Researcher: How can a small protein grip a site that combines an exposed strand edge, nonpolar helical patches and scattered charges? The target is a putative bacterial pterin-4-alpha-carbinolamine dehydratase.

Its sequence is: MGTGTHQPLTSQRCEACRRDSPRVTADEVSALKPQIPGWELLERDGVDRLEREYKFRDFASALAFTNRIGELAEGEGHHPRVVTEWGKVGVAWWTHKIRGLHRNDFIMAAKTDEIADQLYP

The starting 79-residue minibinder is: MIKIEVTDDTIRISERVRKDSPLAKIFFEIHKRYTEIARKIAKFLRENGFEAVLVIEIGSTEDYLFNTNIIKFRPKRSR

This is the structural model for those sequences.
């Protein structure tokens, strides 16, 4: 039995989330955030979310990254907000049912970083 | 399901499906096809005297998946 703060987020799978699932606590954020250091935790319209912007050389590479995120989202059953422009992609993760952050969002943020590293090491 | 909105400086192609729809499992493939259309429109605008950029937004609500292709454009500057 491993500890959640010890195991890589990229090795984990998203879990089903209910409307009454608790949001991550400050202690949980402190334990998880170091695995996704490039992500910013911020609030928009009353909802905490994780955001990161990635830079690319052109639109085609930004779109390729976006398409890989789409595949990830379908495979995990958890979906982000993605904004794709020439040379950059903004990604946000949060959980709509609880209007805030769940462990799933941290898992997906880490897997998003993994995709970016695969496409542009 | 699909909506196309045109303003003075944007063309927005947006689509959504319910997460429990049979279409949800192919929704990303549908989005890719709309993105290709949006890229062609942006290219056409650039060839006809505009600066044009394509912005893609993928998102969801609790019950829906949605995708948006936004073409932002303006006349090319000549000063």
């Amino acid at each position: 039995m491993g500890t959640g703060t010890h195991q890589p987020l990229t090795s984990q799978r998203c879990e089903a989330c209910r409307r009454d699932s608790p949001r991550v606590t400050a202690d949980e954020v402190s334990a998880l955030k170091p695995q996704i250091p490039g992500w910013e935790l911020l609030e928009r319209d009353g909802v905490d979310r994780l955001e990161r912007e990635y830079k690319f050389r052109d639109f085609a590479s930004a779109l390729a990254f976006t398409n890989r995120i789409g595949e990830l989202a379908e495979g995990e059953g958890h979906h982000p907000r993605v904004v794709t422009e020439w040379g950059k992609v903004g990604v946000a993760w949060w959980t709509h049912k609880i209007r805030g952050l769940h462990r799933n969002d941290f898992i997906m943020a880490a897997k998003t970083d993994e995709i970016a590293d695969q496409l542009y090491p | 399901m699909i909506k196309i909105e045109v303003t003075d400086d944007t063309i927005r192609i947006s689509e959504r499906v319910r997460k429990d729809s049979p279409l949800a499992k192919i929704f990303f493939e549908i989005h890719k096809r709309y993105t290709e259309i949006a890229r062609k429109i942006a290219k056409f605008l650039r060839e006809n005297g505009f600066e044009a950029v394509l912005v893609i937004e993928i998102g969801s609500t609790e019950d829906y998946l949605f995708n948006t292709n936004i073409i932002k454009f303006r006349p090319k500057r000549s000063r």

Modeller: The binder's third strand pairs with the target's, hydrogen bonding to the backbone of Val82 and Thr84, while its first helix lies against target Phe59, Leu63, Asn67 and Gly70. All structures and outcomes here are computed predictions, and real binding may differ. Each step is compared with the incumbent, the best design so far.

Researcher: In the binder's fourth strand, Leu65 rests against target His79. What does Leu65→Ala do?

Modeller: Computed binding goes down, and the binder has no reliable placement. Alanine is probably too short to cover the histidine ring.

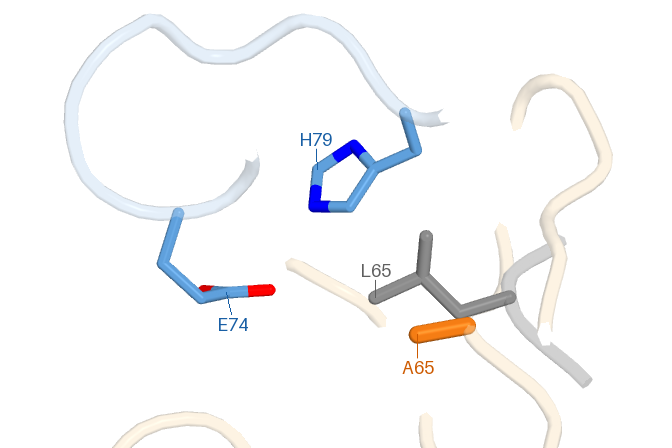
Leu65→Ala near target Glu74 and His79, with the old side chain gray, the new one orange and target residues blue. Throughout, dashed lines are the polar contacts of just the one model drawn; the text goes by what most predictions agree on, which may be fewer bonds.

Researcher: Binder Leu54, in the third strand, contacts target Phe59. What about Leu54→Tyr?

Modeller: It is predicted to be strongly deleterious. No dependable pose emerges; the larger, rigid side chain may not fit where leucine does.

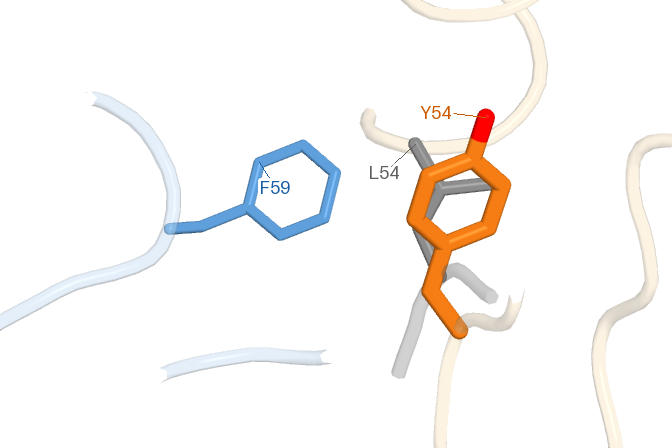
Leu54→Tyr beside target Phe59.

Researcher: And Glu57→Val/Asn69→Leu? Binder Glu57, on that strand, touches target Val83 and forms a salt bridge with Arg81. Asn69, in the fourth strand, has no consistent target contact.

Modeller: The pair is computed to be favorable and gives the new incumbent. Val57 keeps only the Val83 contact, and Leu69 makes none. Valine's preference for strands could help, as could leucine's packing within the binder, but their contributions cannot be separated.

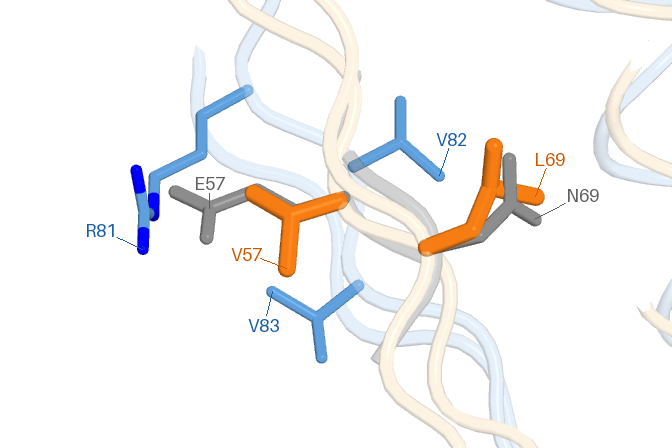
Glu57→Val/Asn69→Leu, with target Arg81, Val82 and Val83.

Researcher: Glu15, in the binder's second strand, makes no lasting contact with the target. How does Glu15→Tyr fare?

Modeller: Computed binding goes up, so it is carried forward. Tyr15 also stays off the target, but binder His31 gains a hydrogen bond to target Asn67. The effect may be indirect, through the seating of the helix.

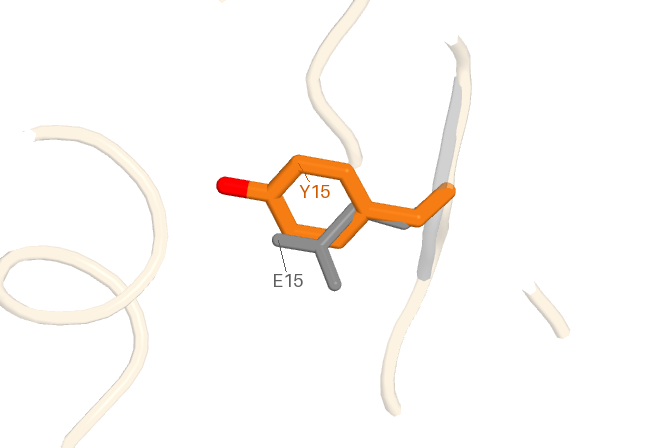
Glu15→Tyr, with no target residue close enough to draw.

Researcher: Take Ile58→Pro/Thr61→Ser. Binder Ile58 pairs its backbone with target Val82, and loop residue Thr61 grazes target His96.

Modeller: This is expected to be a much weaker binder. The pose changes, with Pro58 brushing target Val29 and Ser30 and Ser61 making no steady contact. Proline lacks the amide hydrogen for strand pairing, a plausible cause, though both residues change together.

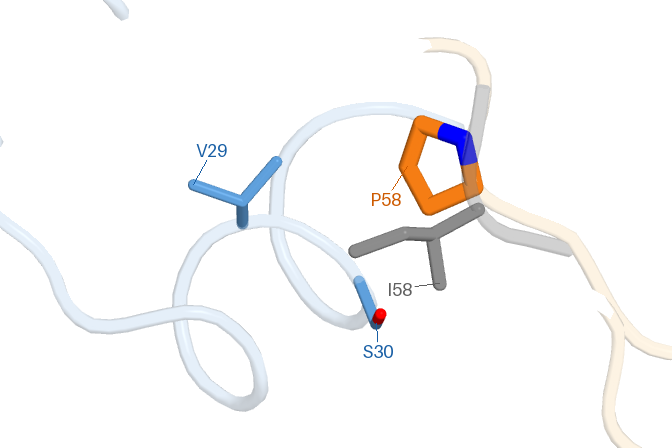
Ile58→Pro near target Val29 and Ser30, with the old binder laid onto the new pose.

Researcher: In the incumbent, Phe28 of the first helix lies on target Gly70 and Glu74. What happens with Phe28→Met?

Modeller: It is predicted to be beneficial and joins the incumbent. Met28 keeps both contacts, adds target Asn67 and makes a hydrogen bond involving backbone with Glu74. A flexible chain probably follows this helical surface better than a ring.

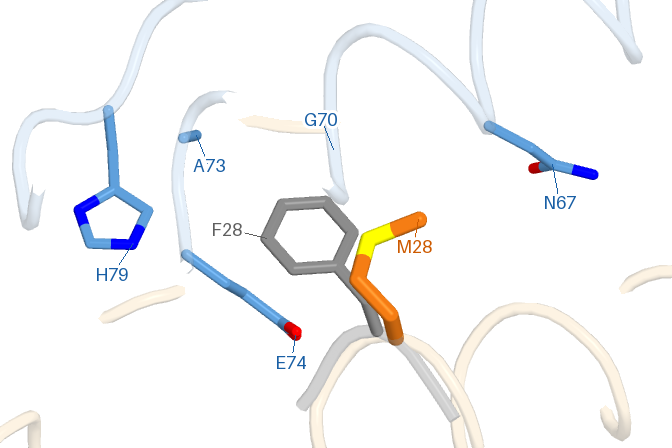
Phe28→Met among target Asn67, Gly70, Ala73, Glu74 and His79.

Researcher: What if Leu54→Phe replaces the binder's leucine against target Phe59?

Modeller: That is expected to hurt badly. Phe54 still contacts Phe59, so contact alone does not explain it. As with tyrosine, the ring may be the wrong shape.

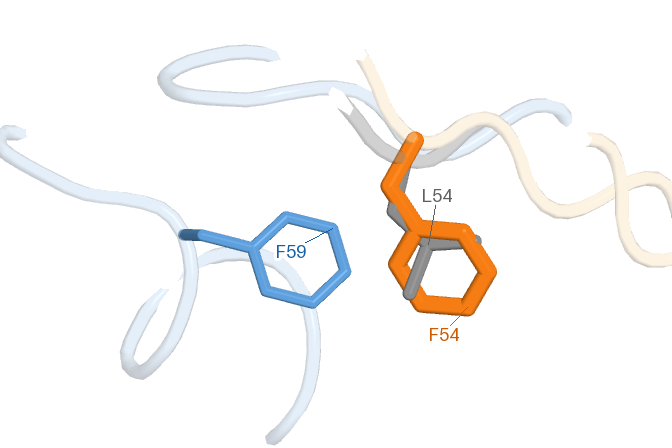
Leu54→Phe against target Phe59.

Researcher: Consider Leu54→Asp/Glu62→Arg. Besides the leucine's contact with Phe59, this involves binder loop residue Glu62, which forms a salt bridge with target Arg19 and touches Lys97.

Modeller: Computed binding falls sharply. Asp54 sets a charge against Phe59, and Arg62 brings positive charge close to Arg19. Either could be costly.

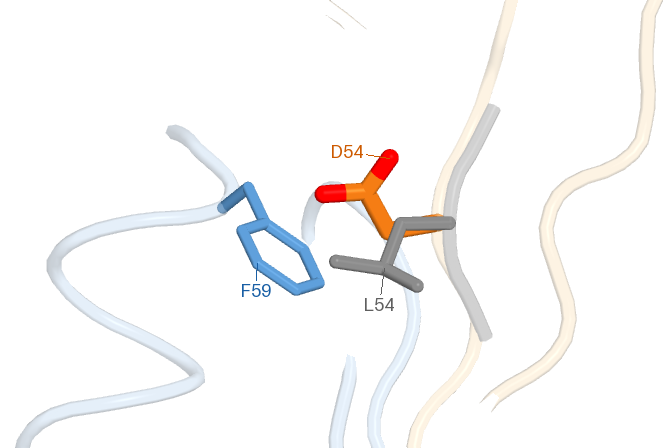
Leu54→Asp, one of the paired substitutions, beside target Phe59.

Researcher: Arg39, in the binder's first helix, also leans on target Phe59. Does Arg39→Gln matter?

Modeller: It is predicted to be neutral, and the incumbent stays. Gln39 keeps the contact, suggesting that the charge is dispensable. A salt bridge between binder Lys32 and target Glu71 disappears at little apparent cost.

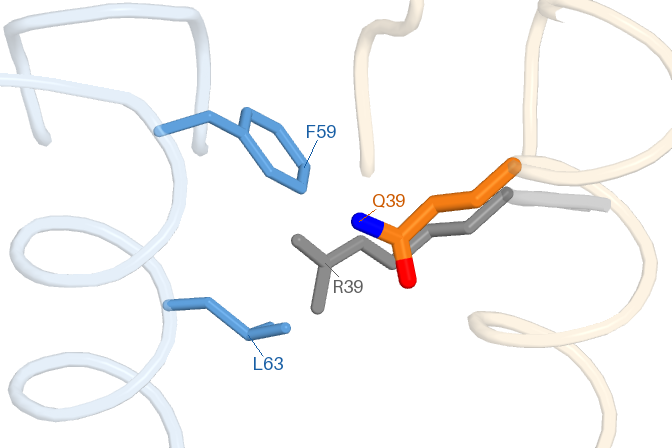
Arg39→Gln near target Phe59 and Leu63.

Researcher: What of Thr61→Val, where the binder's loop just reaches target His96?

Modeller: It is computed to be unfavorable. Val61 still skims His96 and binder Ser60 gains contact with target His79, but the Lys32 bridge and Glu62's contact with Lys97 are lost. Removing the hydroxyl may shift the loop.

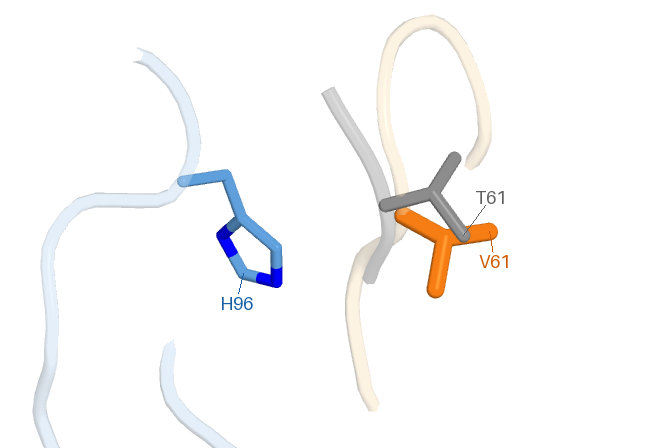
Thr61→Val beside target His96.

Researcher: And Ile58→Tyr/Thr61→Gln, changing the binder residues that pair with Val82 and graze His96?

Modeller: Computed binding goes down steeply. Tyr58 retains the backbone bond and packs against target Gly70, His79 and Val82, while Gln61 hardly touches His96. Binder Ser60 gains His79 and Glu62 loses Lys97. Crowding or a disturbed loop could outweigh the added contacts.

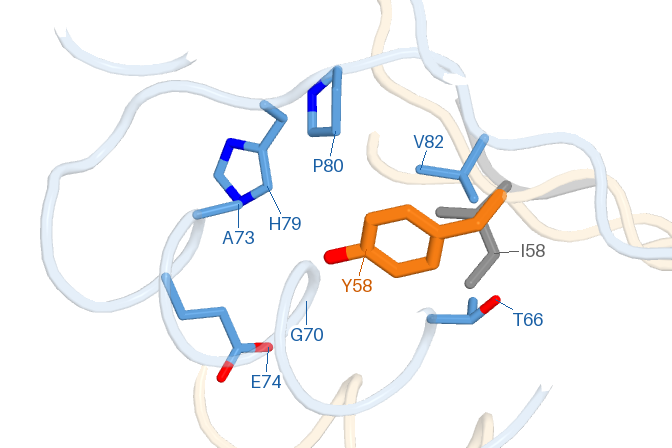
Ile58→Tyr among target Thr66, Gly70, Ala73, Glu74, His79, Pro80 and Val82.

Researcher: Glu62→Gln removes the charge from the binder residue that meets target Arg19 and Lys97. What follows?

Modeller: Computed binding is essentially unchanged, so glutamate stays. Gln62 has no salt bridge and only brushes target His96 and Lys97. The bridge may be worth little because water competes for both charges.

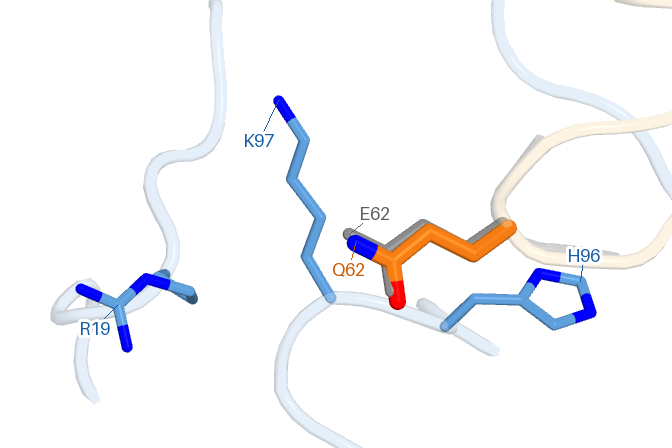
Glu62→Gln near target Arg19, His96 and Lys97.

Researcher: What about Ile58→Pro alone, at the binder's backbone link to Val82?

Modeller: It is computed to be highly unfavorable. The pose again changes, leaving Pro58 in faint contact with target Lys33. Proline is therefore sufficient without Ser61, most likely because it breaks the strand pairing.

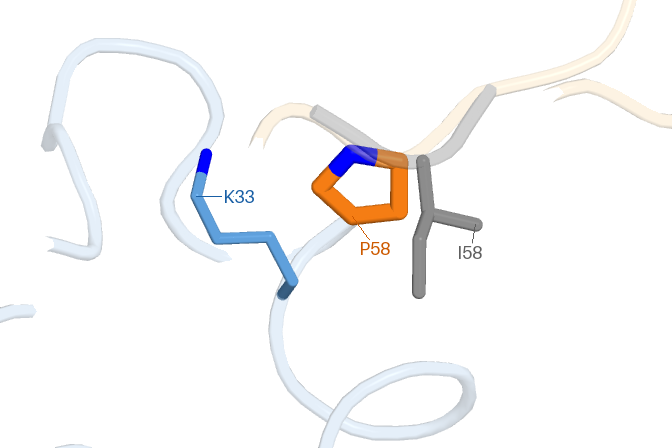
Ile58→Pro near target Lys33, with the old binder laid onto the new pose.

Researcher: How does Leu54→Arg fare at the binder's contact with target Phe59?

Modeller: A far weaker binder is expected, with no trustworthy pose. Arginine can stack on aromatic rings, but its length and charge seem unsuited to this spot.

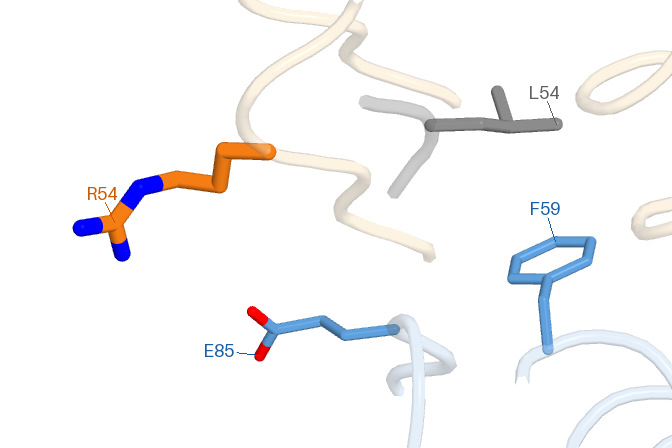
Leu54→Arg near target Phe59 and Glu85, with the variant laid onto the earlier design's pose.

Researcher: Consider His31→Ile/Ile58→Leu. His31, in the binder's first helix, hydrogen bonds to target Asn67, and Ile58 pairs with Val82.

Modeller: Together they are expected to hurt. Ile31 has no steady target contact, and binder Met28 stops packing against Glu74. Leu58 keeps the backbone bond and contacts target Thr66 and Val82. The lost histidine bond may matter, but so may leucine's different branching.

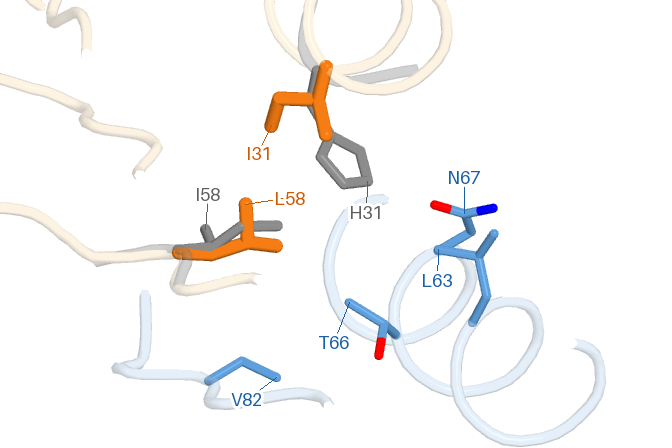
His31→Ile/Ile58→Leu near target Leu63, Thr66, Asn67 and Val82.

Researcher: Ser60, in the binder's third strand, makes a hydrogen bond involving backbone with target His96. What does Ser60→Leu do?

Modeller: Computed binding drops a long way. Leu60 loses that bond and meets target Trp94, while binder Glu62 trades Lys97 for packing and a hydrogen bond with His96. The extra bulk probably displaces the neighboring loop.

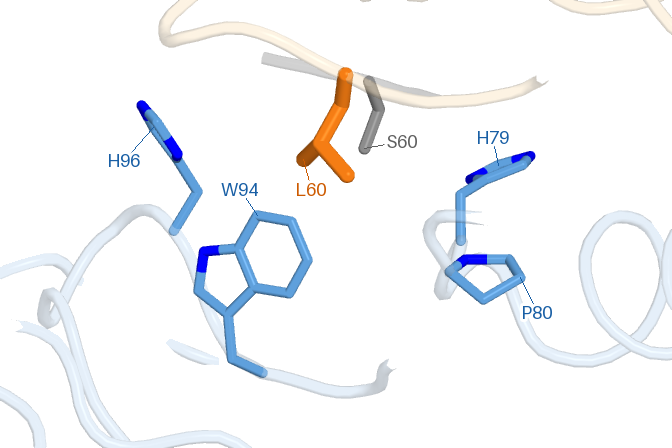
Ser60→Leu among target His79, Pro80, Trp94 and His96.

Researcher: Lys25, in the binder's first helix, only skims target Glu74. And Lys25→Asn?

Modeller: The prediction is neutral, and it is not kept. Asn25 touches Glu74 just as lightly, so this position seems peripheral.

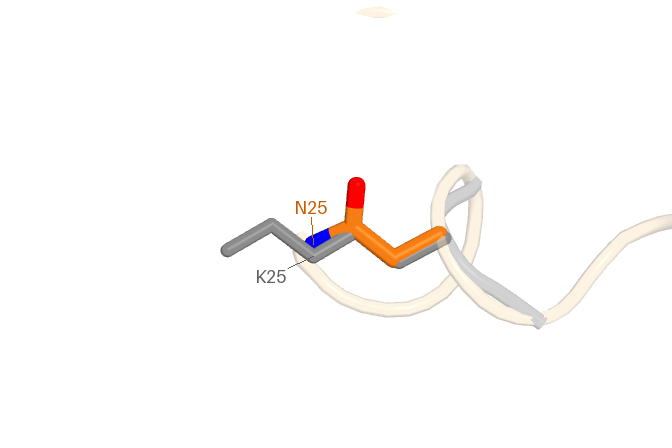
Lys25→Asn, with no target residue close enough to draw.

Researcher: What about Arg39→Met, where the binder's helix meets target Phe59?

Modeller: Computed binding hardly moves, and arginine remains. Met39 keeps the contact, as glutamine does, so a chain long enough to reach the ring may suffice.

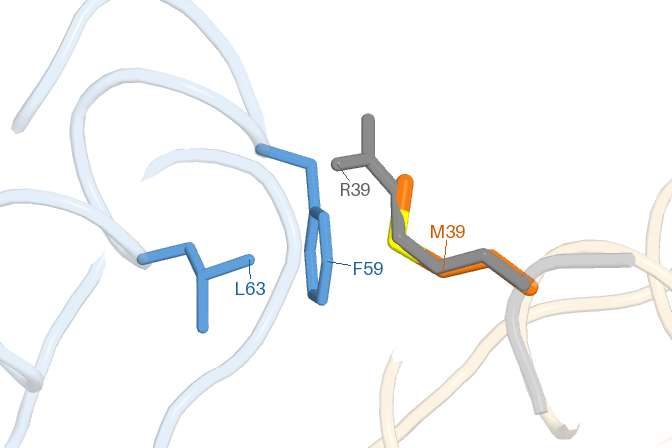
Arg39→Met near target Phe59 and Leu63.

Researcher: And Leu54→Glu, at the binder strand's contact with Phe59?

Modeller: It is predicted to be deleterious, though less so than the other replacements here. Glu54 still touches Phe59. Its methylenes may partly mimic leucine, while its charge suits the nonpolar ring poorly.

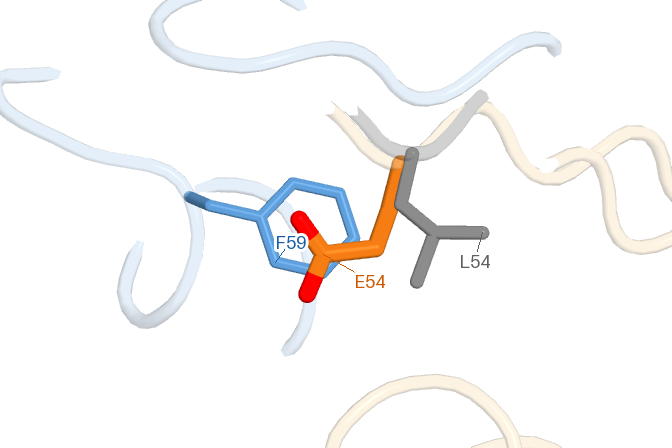
Leu54→Glu against target Phe59.

Researcher: Which design is best overall, and what does this target want?

Modeller: The best carries Glu15→Tyr/Phe28→Met/Glu57→Val/Asn69→Leu. It is expected to be a much stronger binder than the start, with a confidently predicted interface.

Its sequence is: MIKIEVTDDTIRISYRVRKDSPLAKIFMEIHKRYTEIARKIAKFLRENGFEAVLVIVIGSTEDYLFNTLIIKFRPKRSR

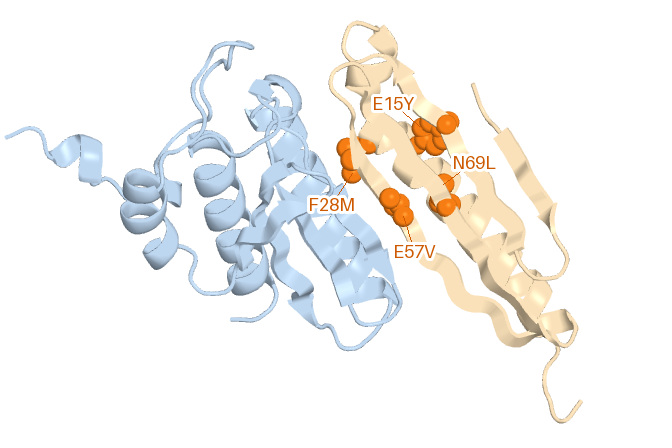
The final complex, with the target pale blue, the binder pale orange and side chains that differ from the start as orange spheres.

Modeller: The predictions favor an intact binder strand, with Ile56 and Ile58 paired to target Thr84 and Val82 and Val57 against Val83. They favor leucine at binder position 54 against Phe59 and at 65 against His79, and small, polar Ser60 and Thr61 near His96. On the helix, they prefer flexible Met28 over target Gly70 and Glu74, with His31 bonded to Asn67 in the best design. Away from the interface, Tyr15 appears to help.

Binder positions 25, 39 and 62 tolerate losing their charge, although a positive residue facing target Arg19 is suspect. The predictions argue most clearly against proline at 58, rings or charges at 54, and bulk at 60.